Client: Which surface of the target, a DUF1652 domain-containing protein from Pseudomonas, does this 94-residue minibinder cover?

Target: MHSKPDIQRVLETAFLPSRCECIIGANDSFSVKLINPASGDIELYVANMPLSELSTSRSIARLVLSLREQRDLMGKMELSMRRLG

Starting binder: MEKPYKLNVVVYDPGIVIRALAVVEPVDDDKYRAKVRIWIRPADDDDDDDGEVEFLEGDLIIPKSDVKDIEDLAVVIAERVVEYVRKRRRRRRR

Co-folded model of the target and the binder:
Amino acid sequence: MHSKPDIQRVLETAFLPSRCECIIGANDSFSVKLINPASGDIELYVANMPLSELSTSRSIARLVLSLREQRDLMGKMELSMRRLG
Amino acid sequence: MEKPYKLNVVVYDPGIVIRALAVVEPVDDDKYRAKVRIWIRPADDDDDDDGEVEFLEGDLIIPKSDVKDIEDLAVVIAERVVEYVRKRRRRRRR
């Protein structure tokens, strides 16, 4: 209970201007959708994350870092595909 | 969808974490094709600095009838990535 609002607030702050939609499932799992506010598309989908991975501030910070790294990787692929034009 | 849709996916499957980059485009009037690049690492309690990372590439064909809307497409892609990974890992013994 205390974890969902806090987690959502951290993720929204860490990924502005993207919107964050968080869902806690019946299996003690956590899912996150990061949504591009201009297009409405889902840029990043995290699925079936065990709530135990979110039990500490340290584990939440680790999650944020890993998601930023993955987002950056997609950006690098997009630039490489465009060719310098 | 007129331009390719680009999606980052992270899926926790027991014992591993699957990260995928997908570029999705419609093909034929009734299907999507998702070109995926997939990285698989063990789920540890420690830092993720030293893990064996397995890399896979592939195309996933998704009938449009399997997808209710754009939000659902992300979920369906994640499910198909997990299925793809599980099939490939079943062929490995060591």

Consultant: It covers a sheet edge and the neighboring helix. The binder's first strand pairs with target E43, Y45 and A47, while its sheet faces the helix around target M74 and M77. All structures and outcomes here are computed from models of the interface, not measured. Each step alters the parent, the best binder so far.

Client: Rate V11->L, E71->G and A74->F together as positive, negative or null for affinity.

Consultant: Negative, the prediction says. F74 adds contact with target Y45, but G71 gives up target I42, and L11 only grazes target A47. Binder Y5 and L7 also let go of I42, so that patch may be left poorly covered.

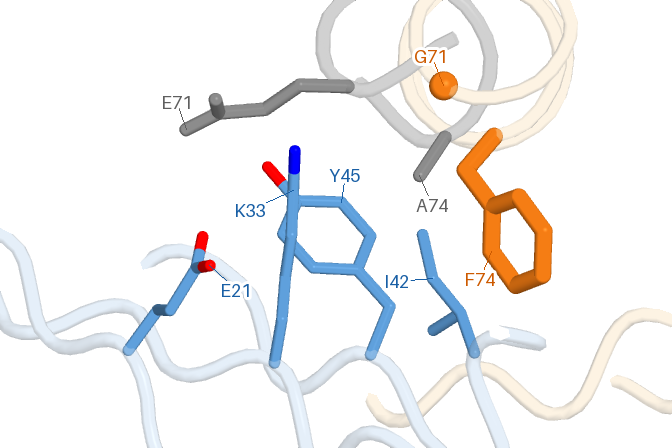
E71->G and A74->F, with old side chains gray, new ones orange, and target E21, K33, I42 and Y45 blue. These views use one predicted model apiece and draw its polar contacts as dashes; the text goes by what most predictions agree on, which may be fewer bonds.

Client: What do M1->P, N8->P and V76->L do to binding?

Consultant: Improvement, as predicted, making this the parent. P8 loses the backbone hydrogen bond N8 makes to target E43, but keeps the one to Y45 and nestles against target I42 and M74. Its ring may suit these greasy neighbors, though the other substitutions, both without steady target contact, could contribute.

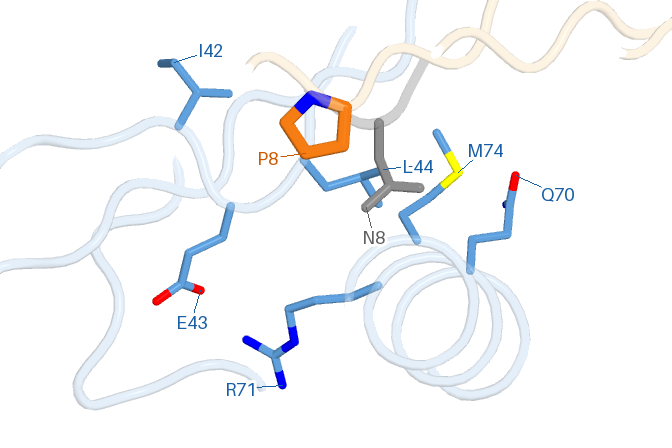
N8->P beside target I42, E43, L44, Q70 and M74.

Client: If I introduce Y12->M, W39->F and E71->S, does binding go down?

Consultant: No, predicted binding holds steady, so the parent stays. M12 preserves the backbone bonds to target A47 and N48, and F39 reaches target M81 as well as M77. S71 trades salt bridges with target R19 and K33 for a hydrogen bond to K33. Gains and losses may cancel.

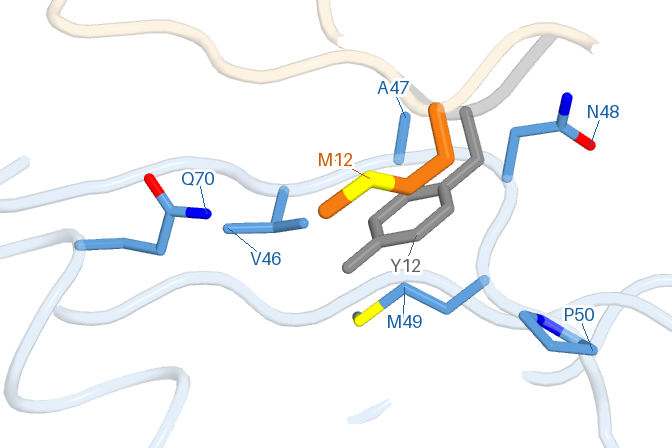
Y12->M beside target V46, A47, N48, M49 and P50.

Client: With Y12->M and D47->P, does the binder become less sticky?

Consultant: No, stickier in the model, and both carry forward. M12 leaves target V46 and P50 and lies against N48 and M49. P47 has no steady target contact but might stiffen its loop. The previous step also contains Y12->M, so methionine alone cannot be credited.

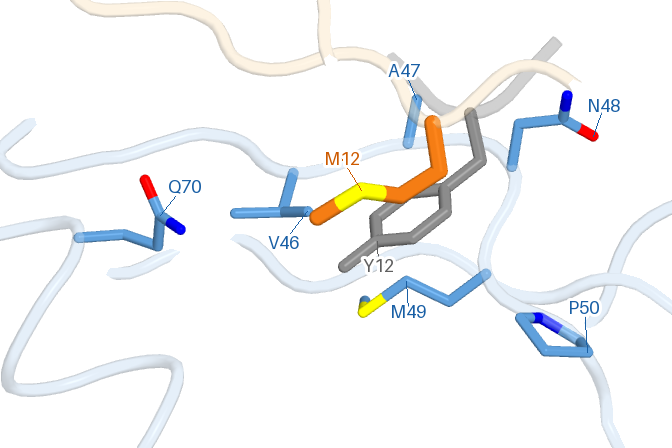
Y12->M near target A47, N48 and M49.

Client: What happens to affinity with P8->R, M12->N and E71->A?

Consultant: Predicted affinity falls sharply. R8 gains a salt bridge to target E78 but leaves I42, N12 loses target M49, and A71 forfeits the bridges to target R19 and K33. The new charge pair apparently cannot repay so much.

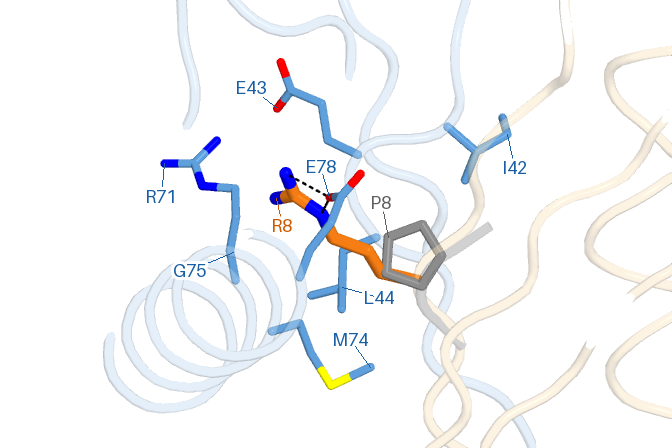
P8->R among target I42, L44, M74 and E78.

Client: Would R19->H with E71->D make a stronger or weaker candidate?

Consultant: Weaker, the model suggests. Binder H19 retains target M74 but loses the Q70 hydrogen bond and contact with L73 and M77. D71 still pairs with target K33, yet no longer with target R19. Both replacements may lack reach.

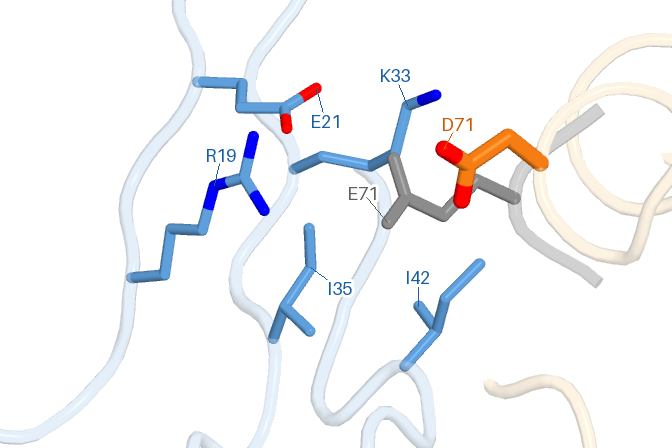
E71->D facing target R19, E21, K33 and I35.

Client: How do you rate K3->R, R19->Q and A20->V for affinity?

Consultant: Null, by prediction, so none is kept. Binder Q19 loses target L73 and M77 but, unlike histidine, preserves the hydrogen bond to Q70, which may explain the tolerance. V20, like alanine, only skims target M74, and position 3 stays clear.

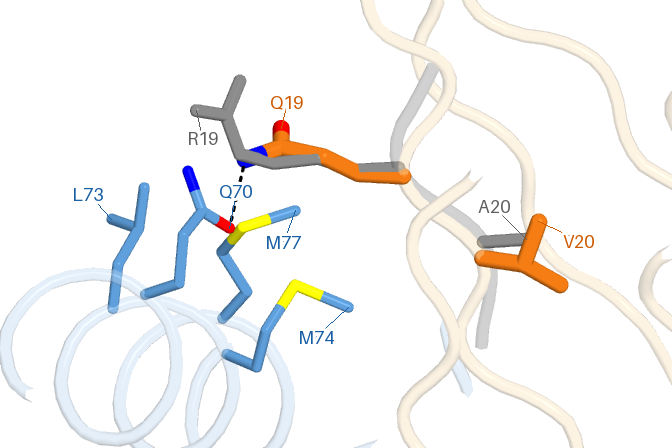
R19->Q and A20->V along target Q70, L73, M74 and M77.

Client: Give me a verdict on K6->R, P8->K and R37->A.

Consultant: Decline, in predicted binding. K8 bridges to target E78 while abandoning I42, as arginine does there. R6 loses contact with E78, and A37 scarcely reaches target M81, so the blame could be shared.

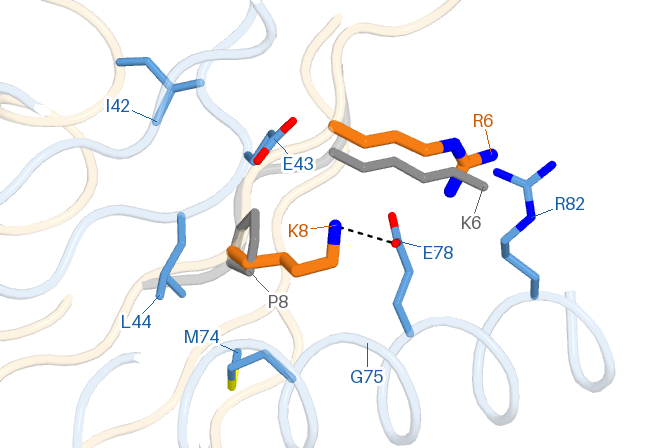
P8->K and K6->R near target I42, M74, E78 and R82.

Client: Does binding go down if I introduce A20->G and V75->I?

Consultant: Yes, it is predicted to drop. I75 meets target Y45 as valine does, while binder A74 loses that ring. Extra bulk could disturb the fit, or glycine could loosen the binder's second strand; the contacts do not settle it.

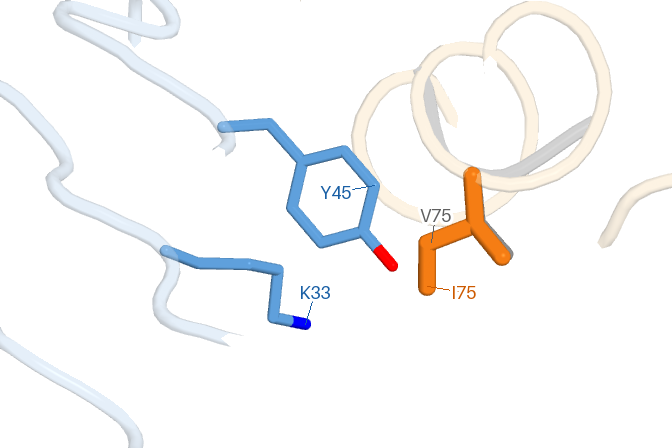
V75->I beside target K33 and Y45.

Client: Is the binder less sticky with I70->Q and V75->I?

Consultant: Yes, less sticky in the prediction. Binder I70 rests against target I42, whereas polar Q70 merely brushes that area. I75 still meets target Y45. It features in two successive declines, which makes it suspect, though it never appears alone.

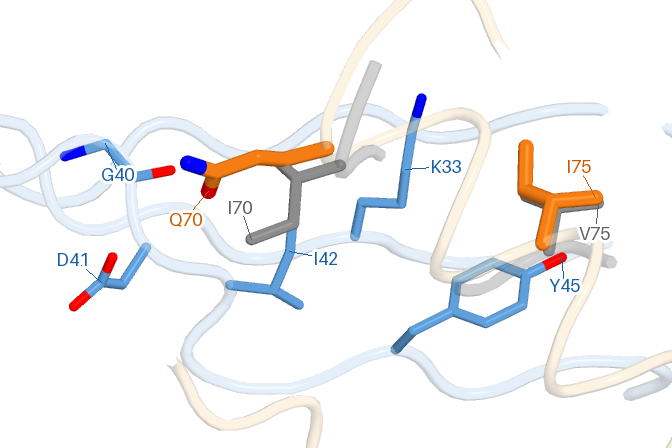
I70->Q and V75->I near target G40, D41, I42 and Y45.

Client: What happens to affinity when P8->K, V10->I and R86->M go in?

Consultant: Computed affinity falls. K8 again gains target E78 and loses I42. I10 keeps its backbone bonds and adds target L44 and Q70, while M86 loses a faint touch on target N48. Binder E71 also parts from target R19, so the additions may displace better contacts.

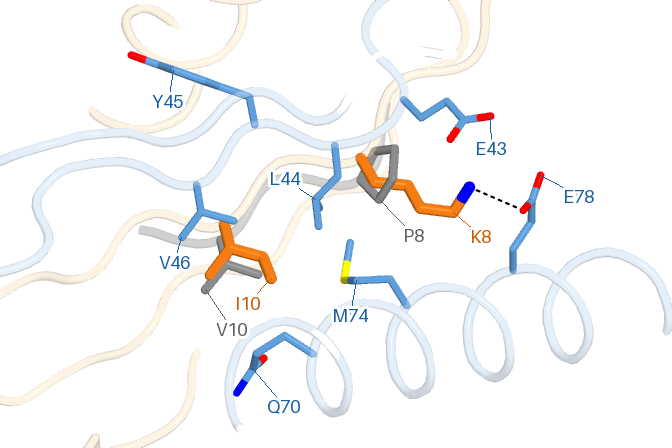
V10->I and P8->K among target L44, V46, Q70, M74 and E78.

Client: Stronger or weaker with K6->R, R37->S and L76->A?

Consultant: Neither; it is modelled as equivalent, and the parent stands. R6 and S37 keep only glancing contact with target E78 and M81, respectively, and position 76 stays off the interface. Those peripheral contacts seem dispensable here.

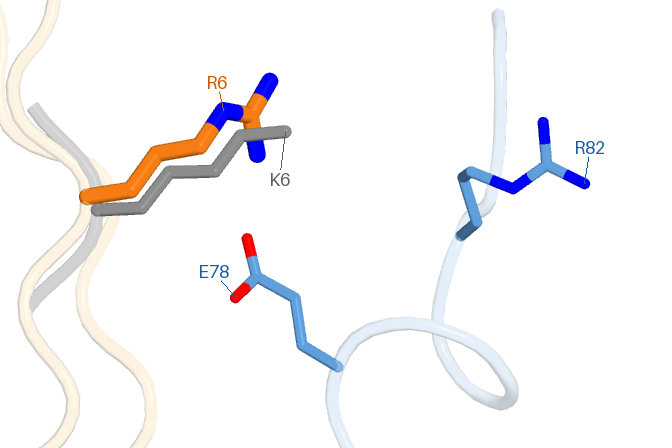
K6->R near target E78 and R82.

Client: Are V9->I and R37->W positive, negative or null?

Consultant: Null, most likely, on the prediction. I9 touches target Y45 more lightly than valine, and W37 meets target M81 as arginine does. The larger ring brings no evident benefit, and neither is kept.

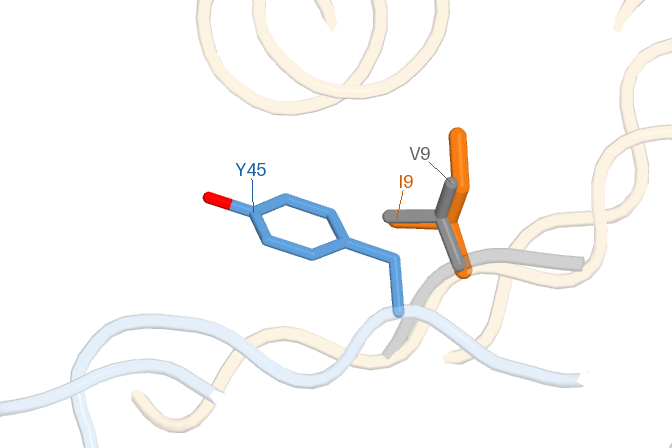
V9->I beside target Y45.

Client: A verdict on K6->R, V9->I and E25->R?

Consultant: Improvement, in the model, and this becomes the parent. R6 lies against target E78 and now R82, despite their shared positive charge. I9 grazes target Y45, and R25 has no steady target contact. K6->R and V9->I each appear in neutral steps, so E25->R or the combination may matter; the contacts leave it unexplained.

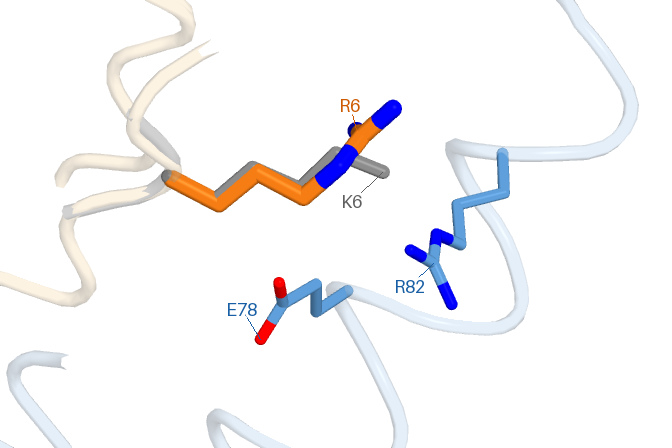
K6->R alongside target E78 and R82.

Client: If I introduce V10->I, A22->V and Y32->E, does binding go down?

Consultant: Yes, predicted binding drops steeply, and the binder shifts position. I10 gains target L44 and Q70 but loses M74, and binder M12 loses its bond to target N48. Positions 22 and 32 lie off the interface, so they might act by disturbing the binder's fold.

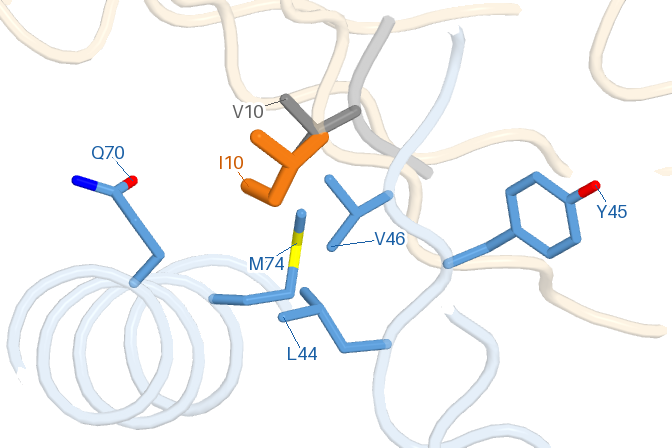
V10->I among target L44, V46, Q70 and M74.

Client: Do K35->D, P47->V and A74->E make it less sticky?

Consultant: Yes, far less sticky, as modelled. E74 gains target K33 and I42, but binder I70 loses I42 and binder E71 loses target R19. The new glutamate may crowd an already occupied patch. D35 stays clear of the target and V47 only brushes target L73, though either could affect folding.

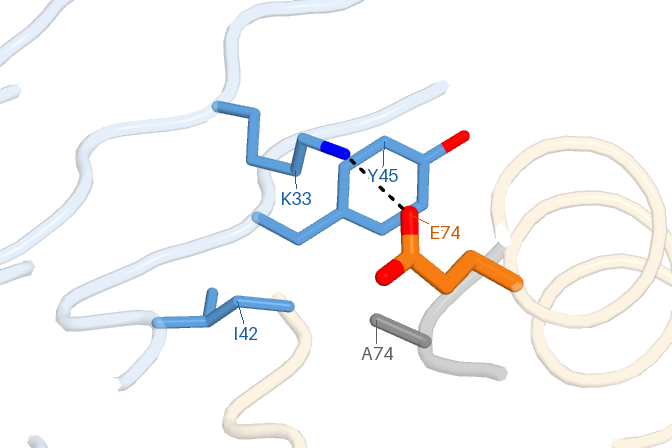
A74->E near target K33, I42 and Y45.

Client: What happens to affinity with R6->N and D13->P?

Consultant: It falls, by prediction. N6 hydrogen-bonds to target E78 but leaves R82. P13 hardly meets target N48, much like aspartate, yet neighboring binder M12 loses its backbone bond to N48. Proline may distort the strand's end.

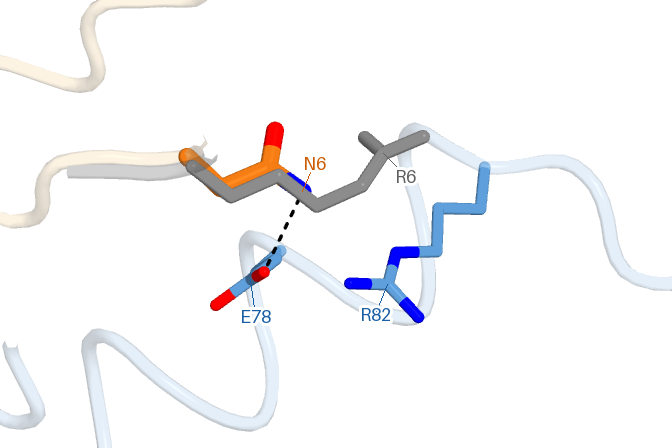
R6->N beside target E78 and R82.

Client: Which design comes out best, and what does this target want?

Consultant: The best, predicted to be far better than the start and with a confidently modelled interface, carries M1->P, K6->R, N8->P, V9->I, Y12->M, E25->R, D47->P and V76->L.

Final binder: PEKPYRLPIVVMDPGIVIRALAVVRPVDDDKYRAKVRIWIRPADDDPDDDGEVEFLEGDLIIPKSDVKDIEDLAVLIAERVVEYVRKRRRRRRR

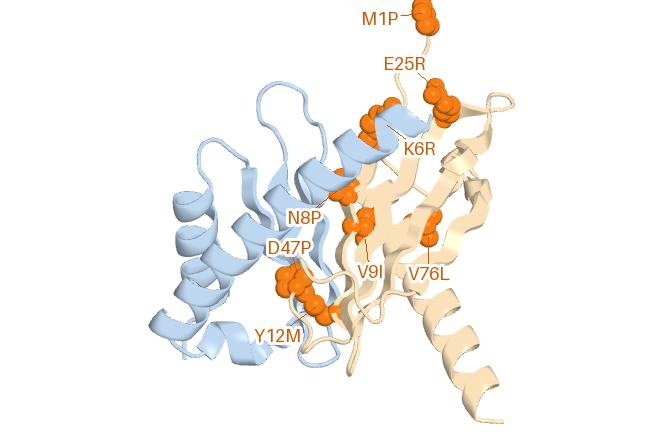
The final complex, with the target pale blue, the binder pale orange, and side chains that differ from the start as orange spheres.

Consultant: The predictions favor a strand whose backbone pairs with target Y45, A47 and N48, with compact proline and valine at binder positions 8 and 10, and methionine at 12 against target M49. Binder L7 and I70 give target I42 hydrophobic cover, small V75 and A78 meet target Y45, and binder L21 and W39 cover target M77 and M81.

Among polar contacts, they favor arginine or glutamine at binder 19 for target Q70, and glutamate at 71 for target R19 and K33, although serine is tolerated in one combination. Arginine at binder 6 lies along target E78 and R82.

They disfavor long positive side chains at binder 8, extra bulk at 10, 74 or 75, glutamine at 70 and proline at 13, though each is judged only alongside other substitutions. A new salt bridge appears to be a poor trade when it disrupts the existing fit around target I42.